Designing a minibinder against DNA ADP-ribosyl glycohydrolase

The target is DNA ADP-ribosyl glycohydrolase from Mycobacterium bovis.

Target sequence: MITYGSGDLLRADTEALVNTVNCVGVMGKGIALQFKRRYPEMFTAYEKACKRGEVTIGKMFVVDTGQLDGPKHIINFPTKKHWRAPSKLAYIDAGLIDLIRVIRELNIASVAVPPLGVGNGGLDWEDVEQRLVSAFQQLPDVDAVIYPPSGGSRAIEGVEGLRMTWGRAVILEAMRRYLQQRRAMEPWEDPAGISHLEIQKLMYFANEADPDLALDFTPGRYGPYSERVRHLLQGMEGAFTVGLGDGTARVLANQPISLTTKGTDAITDYLATDAAADRVSAAVDTVLRVIEGFEGPYGVELLASTHWVATREGAKEPATAAAAVRKWTKRKGRIYSDDRIGVALDRILMTA

Starting binder sequence: MDDLDKQVQYLPPRVDPKTSDEKIEKITKYFEKFFPKDKAKEAVKELIKFFEENSKIFSYSELRKKFSEKFKKLKKEFNLK

Computed backbone of the complex, before any changes:
């Protein structure tokens, strides 16, 4: 039976816990770090197995806990070849085949499963969730507890002495000025911060204004998306920004991200130089001019998605742009009318 | 914003989805600063209708100006004094 869990997977009352790992023997972030801290003997075994080349994509590395009153098994699921590398859906597919085999061979009755390859791995939760459900439907007698991305409720210790860089400065200044504009236009909302989706779309237009940012946008479920932006935000979490959490939350999660006092001071100090201020301000000025009137998650997604189809797919006429945006996903087809896409396209062509 | 009338630049963004009942209640509560409490919801609905009817006709800059003018006219009209 498939159910959904919330809170701390490591406290699940299941026979087995699934952990996410790389193949090189590091448990440095996210749930893997928590497993290392909770099960240090498991980590030692995993590290040795990696050195022997025994931890590979598509194969589970199972460690028996030896506990009578907790989980009996830790199933280490390789989702990455190296901790710096992205995950791929093919790795999840291959691993799920072996996970089902292991569950059957060990006669496991219940298992807790994290959002494999999401967050730090960069995979989209909706794609991973679909695969998890399909796999565990093959095991109707097993209680599978699927844990969705947490949405940033867990406190993350920030990097002490974090250095400001140009990429971090553009994000922080864009966030600061955009939030000020949001508050001026919708004073009744009084937003505590900015969603990850909004930040992604602001940085999409920042990257168009200054391609040296090199943020490498690709088409995602919610329009253009950059793993590099997510990694920049993750690196600032707890130091310059707060709200992203462990980075496993969905882009549409209603988790505001805001600057800390350190972040505000750091961007203010960085902009005190003429050269730094000019470059950051030029990019952010362009972004805010382009997105004017499209503030909010709905509007910036529409604008960025329309910009993508117009510039990457050549859909520069109202009818073709509308068809391309509405065809992108079933959701976009429901929420974006031809008229609204046309308004977005006009903005894009006017500001080109 | 240096003026209360100028602080209300838009009820919705140009491309916002259909405004929910919950959002209307938030806006109405805020607009009780500018309208009699028994008239605030009516004023909000009039402004949303005005925005929707005119959003395809005018540039964004023109729409913002006309929205502000409509707001001032309704404020005078609904305060009755």
């Amino acid at each position: 039976m498939i159910t959904y869990g919330s809170g701390d997977l490591l406290r699940a009352d299941t026979e087995a816990l699934v952990n996410t790992v790389n193949c090189v023997g590091v448990m440095g972030k996210g749930i893997a770090l928590q497993f290392k801290r909770r099960y240090p003997e498991m980590f030692t075994a995993y590290e040795k197995a990696c050195k022997r080349g025994e931890v590979t994509i598509g194969k589970m590395f199972v460690v028996d806990t030896g506990q009578l009153d907790g989980p009996k098994h830790i199933i280490n699921f390789p989702t990455k070849k190296h901790w710096r590398a992205p995950s791929k859906l093919a790795y999840i597919d291959a691993g799920l085949i072996d996970l089902i085999r292991v569950i059957r061979e060990l006669n496991i009755a219940s298992v807790a499963v994290p959002p494999l390859g999401v967050g730090n791995g960069g995979l989209d939760w909706e794609d991973v969730e679909q695969r998890l459900v399909s796999a565990f439907q093959q095991l109707p007698d097993v209680d599978a507890v699927i844990y969705p991305p947490s949405g940033g409720s867990r406190a993350i210790e920030g990097v002490e002495g974090l250095r400001m860089t140009w990429g971090r400065a553009v994000i922080l200044e864009a966030m600061r000025r955009y939030l000020q504009q949001r508050r001026a236009m919708e004073p009744w909302e009084d937003p505590a911060g900015i969603s990850h989706l909004e930040i992604q779309k602001l940085m999409y237009f920042a990257n168009e204004a200054d391609p040296d940012l090199a943020l490498d946008f690709t088409p995602g479920r919610y329009g253009p998306y950059s793993e590099r932006v997510r990694h920049l935000l993750q690196g600032m979490e707890g130091a310059f920004t707060v709200g992203l959490g462990d980075g496993t939350a969905r882009v549409l999660a209603n988790q505001p991200i805001s600057l800390t006092t350190k972040g505000t001071d750091a961007i203010t100090d960085y902009l005190a130089t003429d050269a730094a201020a000019d470059r950051v301000s030029a990019a952010v000025d362009t972004v805010l001019r382009v997105i004017e009137g499209f503030e909010g998650p709905y509007g910036v997604e529409l604008l960025a998605s329309t910009h993508w189809v117009a510039t990457r797919e050549g859909a520069k006429e109202p009818a073709t742009a509308a068809a391309a945006v509405r065809k992108w996903t079933k959701r976009k087809g429901r929420i974006y009318s031809d008229d609204r896409i046309g308004v977005a396209l006009d903005r894009i062509l006017m500001t080109a | 914003m240096d003026d209360l009338d100028k602080q209300v630049q838009y009820l919705p963004p140009r491309v916002d989805p259909k405004t929910s009942d919950e959002k209307i209640e938030k806006i109405t509560k805020y607009f009780e600063k500018f309208f009699p409490k028994d008239k605030a919801k009516e004023a909000v609905k009039e402004l949303i209708k005005f925005f929707e009817e005119n959003s395809k006709i005018f540039s964004y800059s023109e729409l913002r100006k006309k929205f502000s003018e409509k707001f001032k006219k309704l404020k005078k009209e609904f305060n009755l004094k």

None of these binders has been made or tested; all structures and outcomes are predictions.

Problem 1. What does Y30F, in the binder's second helix, do to the starting design? Solution. The modelled interface is essentially unchanged. Phe30 rests against the target's Pro187 and Trp188 just as Tyr30 does, which suggests that the ring makes the contact and the hydroxyl adds little. The starting design remains the reference, the best design so far, on which the next candidate is built.

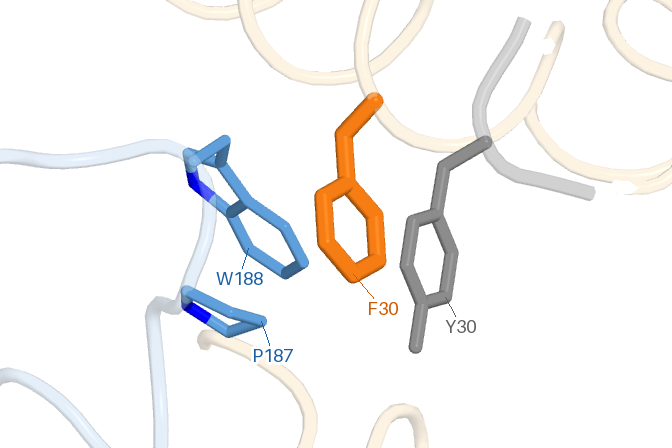
Y30F beside target Pro187 and Trp188, with the old side chain in gray, the new one in orange and target residues in blue. Only one of the repeated predictions is pictured each time, with dashes for its possible hydrogen bonds; the discussion ignores those that don't recur across predictions.

Problem 2. How does Y10F+S55V, in the first and third helices, compare? Solution. The modelled interface improves, and this candidate becomes the reference. Binder Tyr10 only grazes target Met185 and Trp188, whereas Phe10 settles against both and against Pro187, a nonpolar patch that plausibly suits a ring without a hydroxyl. Neither serine nor valine at binder position 55 keeps a stable contact with the target. Phe10 is thus the likelier cause, though this pair cannot settle the matter.

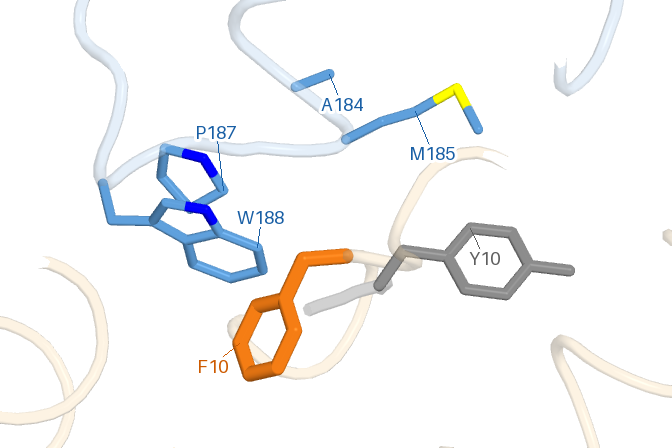
Y10F with target Ala184, Met185, Pro187 and Trp188, the old binder overlaid on the new pose.

Problem 3. What follows from R14H+Y60D, in the first and fourth helices? Solution. The modelled interface deteriorates, so the reference stands. Binder His14 still hydrogen-bonds to the backbone of target Gly293 but lacks the arginine's contact with Val343. Binder Tyr60 lies against target Met185, Glu292 and Gly293, while Asp60 instead meets Val343 and Asp346 and forms a salt bridge with Arg347. The pose shifts, and binder Leu11 loses its backbone hydrogen bond to target Met185. The new charge pairing apparently fails to repay the losses, but neither substitution can be singled out.

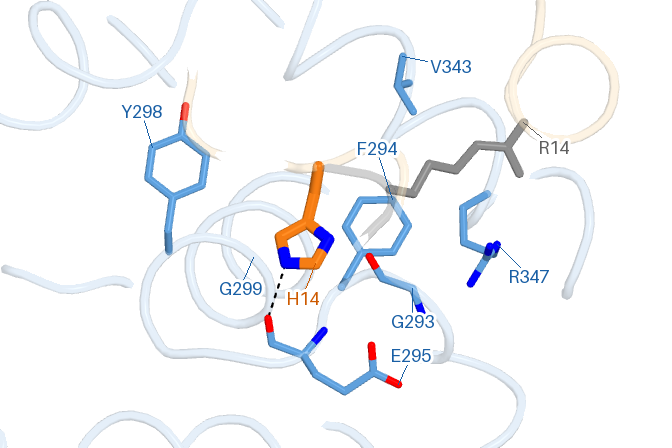
R14H among target residues including Gly293, Phe294, Val343 and Arg347.

Problem 4. K18D reverses a charge in the loop after the binder's first helix; with what result? Solution. The modelled interface improves, and K18D is carried forward. Lys18 has no lasting partner, but Asp18 forms a salt bridge with target Arg334, so complementary charge is the natural explanation. The binder also repositions, its Arg14 gaining a salt bridge with target Glu186 and leaving Val343, and some of the benefit may come from that move.

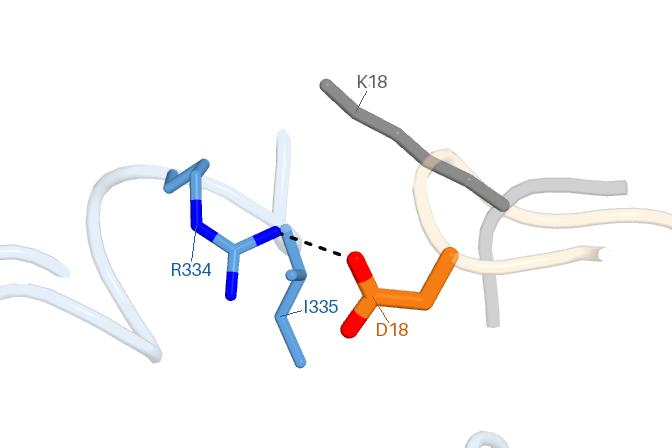
K18D with target Arg334 and Ile335, the old binder overlaid on the new pose.

Problem 5. What happens when V15I enlarges a side chain in the same loop? Solution. The modelled interface deteriorates, and the candidate is set aside. Ile15 retains valine's backbone hydrogen bond to target Arg340 and adds contact with Phe294, Tyr298, Arg340 and Val343. Nearby, however, binder Pro13 parts from target Trp188, binder Pro17 parts from target Ile335, and binder Arg14 loses a hydrogen bond to target Gly293. A closer fit at one position seems to come at its neighbours' expense.

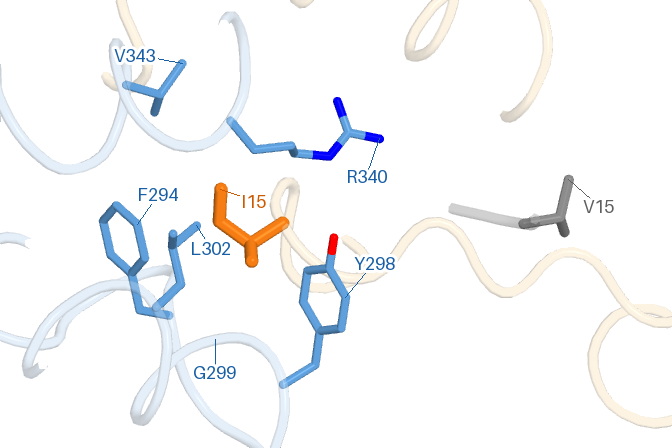
V15I with target residues including Phe294, Tyr298, Arg340 and Val343, the old binder overlaid on the new pose.

Problem 6. And P13L+V15I, which pairs that loop substitution with one in the first helix? Solution. This time the modelled interface improves, giving a new reference with both substitutions. Where binder Pro13 touches target Trp188, Leu13 lies against Phe294 and Val343 in a shifted pose, and binder Ile15 keeps only the backbone bond to target Arg340. Binder Lys6 gains a salt bridge with target Glu292, while binder Phe10 leaves target Pro187 and Trp188. Since V15I alone is unfavorable, P13L makes the difference, probably by seating a leucine on a hydrophobic patch.

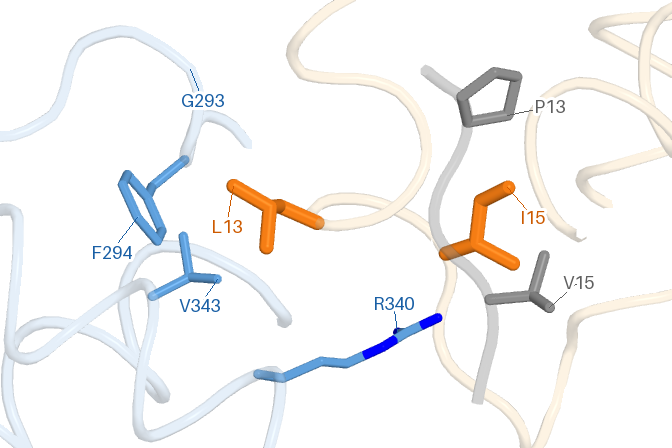
P13L+V15I with target Gly293, Phe294, Arg340 and Val343, the old binder overlaid on the new pose.

Problem 7. Where does P12L+Y30F, in the first and second helices, lead? Solution. The modelled interface deteriorates sharply, and neither substitution is kept. The local contacts do not explain it: binder position 12 retains its backbone hydrogen bond to target Arg340, and Phe30 stays against target Pro187 and Trp188. Because Y30F alone is neutral in the starting design, suspicion falls on P12L. Proline's rigidity may help shape this stretch of the binder.

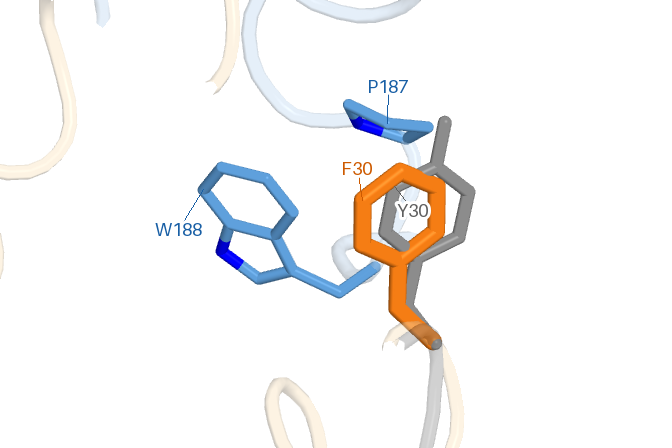
Y30F next to target Pro187 and Trp188.

Problem 8. What is the effect of F10Y+F31A, again in the first and second helices? Solution. With this pair the modelled interface deteriorates, leaving the reference in place. Binder Phe10 touches target Met185, Glu292 and Gly293, and Tyr10 loses the Glu292 contact. Binder position 31 has no persistent target contact before or after, but removing its ring could loosen the binder's own core. Either substitution may be responsible.

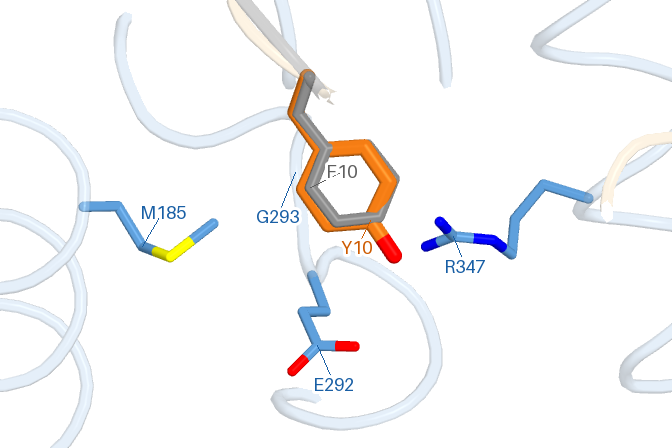
F10Y with target Met185, Glu292, Gly293 and Arg347.

Problem 9. How does the design respond to P17E in the loop? Solution. Its modelled interface deteriorates, so Pro17 stays. The proline nestles against target Tyr298 and Ile335, whereas Glu17 finds no regular partner. A compact nonpolar ring presumably suits that surface better than a flexible, charged side chain, and it may also steady the loop.

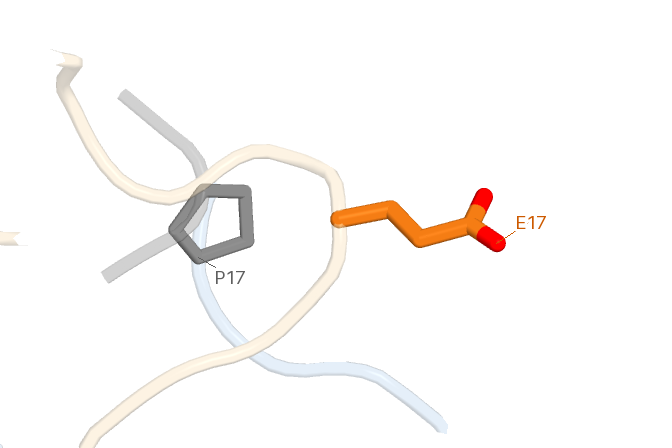
P17E, the old binder overlaid on the new pose, with no target residue near enough to draw.

Problem 10. What does K23H, in the second helix, bring? Solution. The modelled interface deteriorates, and Lys23 is retained. The lysine forms salt bridges with target Glu186 and Glu189, while His23 offers only a hydrogen bond to Glu189. Histidine is shorter and mostly uncharged, and the lost attraction seems to outweigh any relief from having a positive charge near target Arg182.

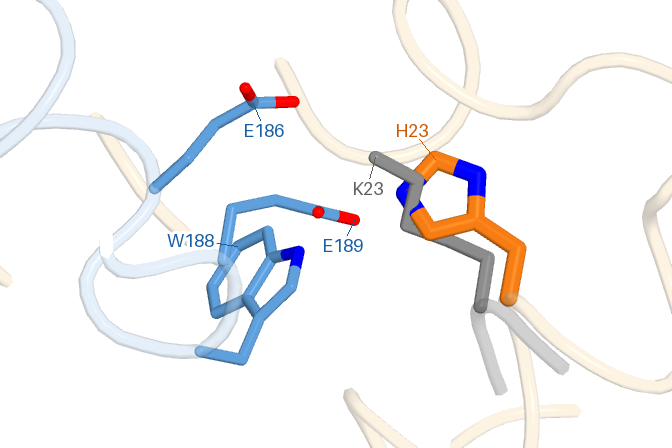
K23H with target Glu186, Trp188 and Glu189.

Problem 11. What if V55S restores the original serine in the third helix? Solution. The modelled interface holds about level, and the reference keeps Val55. In the current pose both side chains touch target Asp339, and serine adds a hydrogen bond to it without evident benefit. This tolerance supports Y10F as the useful half of candidate 2, although the pose has moved since then.

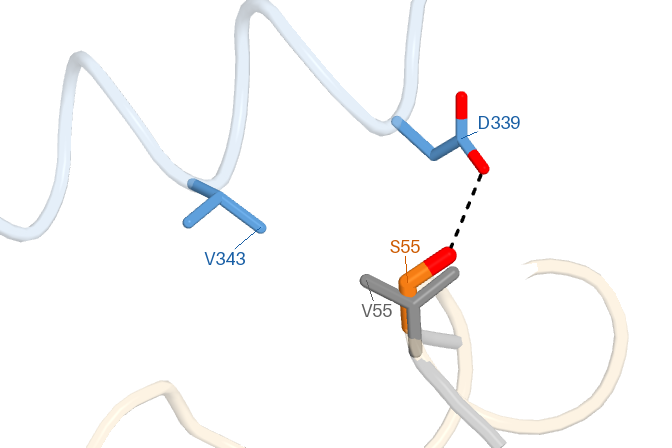
V55S beside target Asp339 and Val343.

Problem 12. How does D16I+Y30S, in the loop and second helix, fare? Solution. The modelled interface deteriorates severely, and the candidate is dropped. In the reference, binder Asp16 touches target Tyr298, and binder Tyr30 covers target Pro187 and Trp188. The altered binder cannot be placed reliably on the target, so its contacts are unknown. Losing the aspartate, the aromatic ring or both could account for the result.

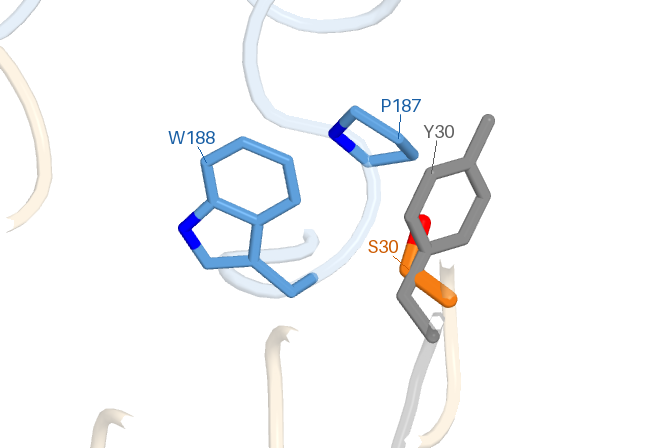
Y30S with target Pro187 and Trp188.

Problem 13. What comes of R14Y, in the first helix? Solution. There is little change in the modelled interface, so Arg14 remains. The arginine forms a salt bridge with target Glu186 and hydrogen-bonds to the backbones of Met185 and Gly293. Tyrosine instead lies against target Glu186, Trp188, Gly293 and Glu295, hydrogen-bonding to the last. Its broad ring and hydroxyl appear to compensate for the missing charge.

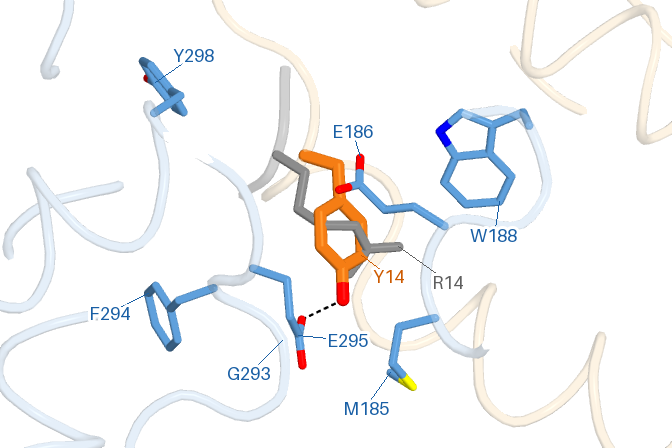
R14Y among target residues including Glu186, Trp188, Gly293 and Glu295.

Problem 14. What does D16L do in the loop? Solution. The modelled interface deteriorates greatly, and Asp16 is kept. Leu16 makes a backbone hydrogen bond to target Arg340 but gives up the aspartate's contact with Tyr298. Binder Pro12 loses its own bond to Arg340, and binder Lys6 loses its salt bridge with target Glu292. Together with candidate 12, this suggests that a bulky hydrophobic residue here disturbs how the loop and first helix sit.

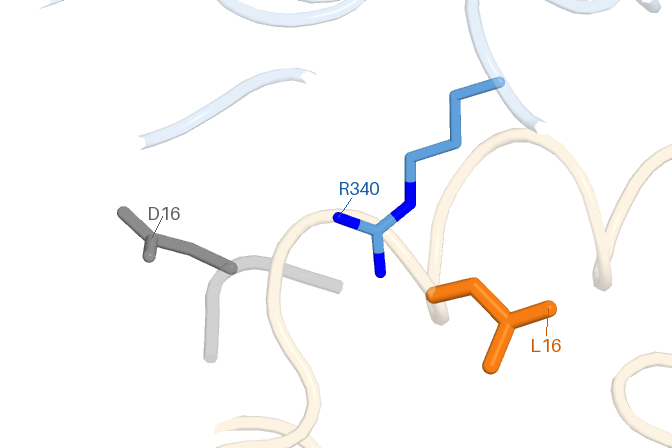
D16L with target Arg340, the old binder overlaid on the new pose.

The best design overall is candidate 6, which carries Y10F+P13L+V15I+K18D+S55V. Its modelled interface is greatly improved over the start and is predicted with confidence.

Final binder sequence: MDDLDKQVQFLPLRIDPDTSDEKIEKITKYFEKFFPKDKAKEAVKELIKFFEENVKIFSYSELRKKFSEKFKKLKKEFNLK

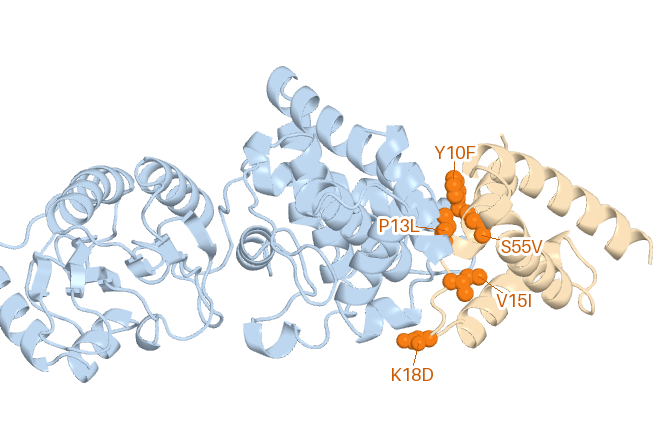
The final complex, with the target in pale blue, the binder in pale orange and the side chains that differ from the start as orange spheres.

What, then, does this target want from a binder? The predictions favor nonpolar side chains at several sites: Phe10 by target Met185, Leu13 on target Phe294 and Val343, and Pro17 on target Tyr298 and Ile335. Binder Leu11, Ile27 and an aromatic ring at position 30 gather around target Trp188. The predictions also favor complementary charges, with Asp18 facing target Arg334 and Lys23 facing target Glu186 and Glu189. Binder position 14 accepts arginine or tyrosine, and position 55 valine or serine.

The predictions argue against a bulky hydrophobic residue in place of binder Asp16, glutamate at 17, histidine at 23, isoleucine at 15 without Leu13 and, less certainly, replacing Pro12. An added contact is best judged together with what the rest of the modelled interface gives up to make it.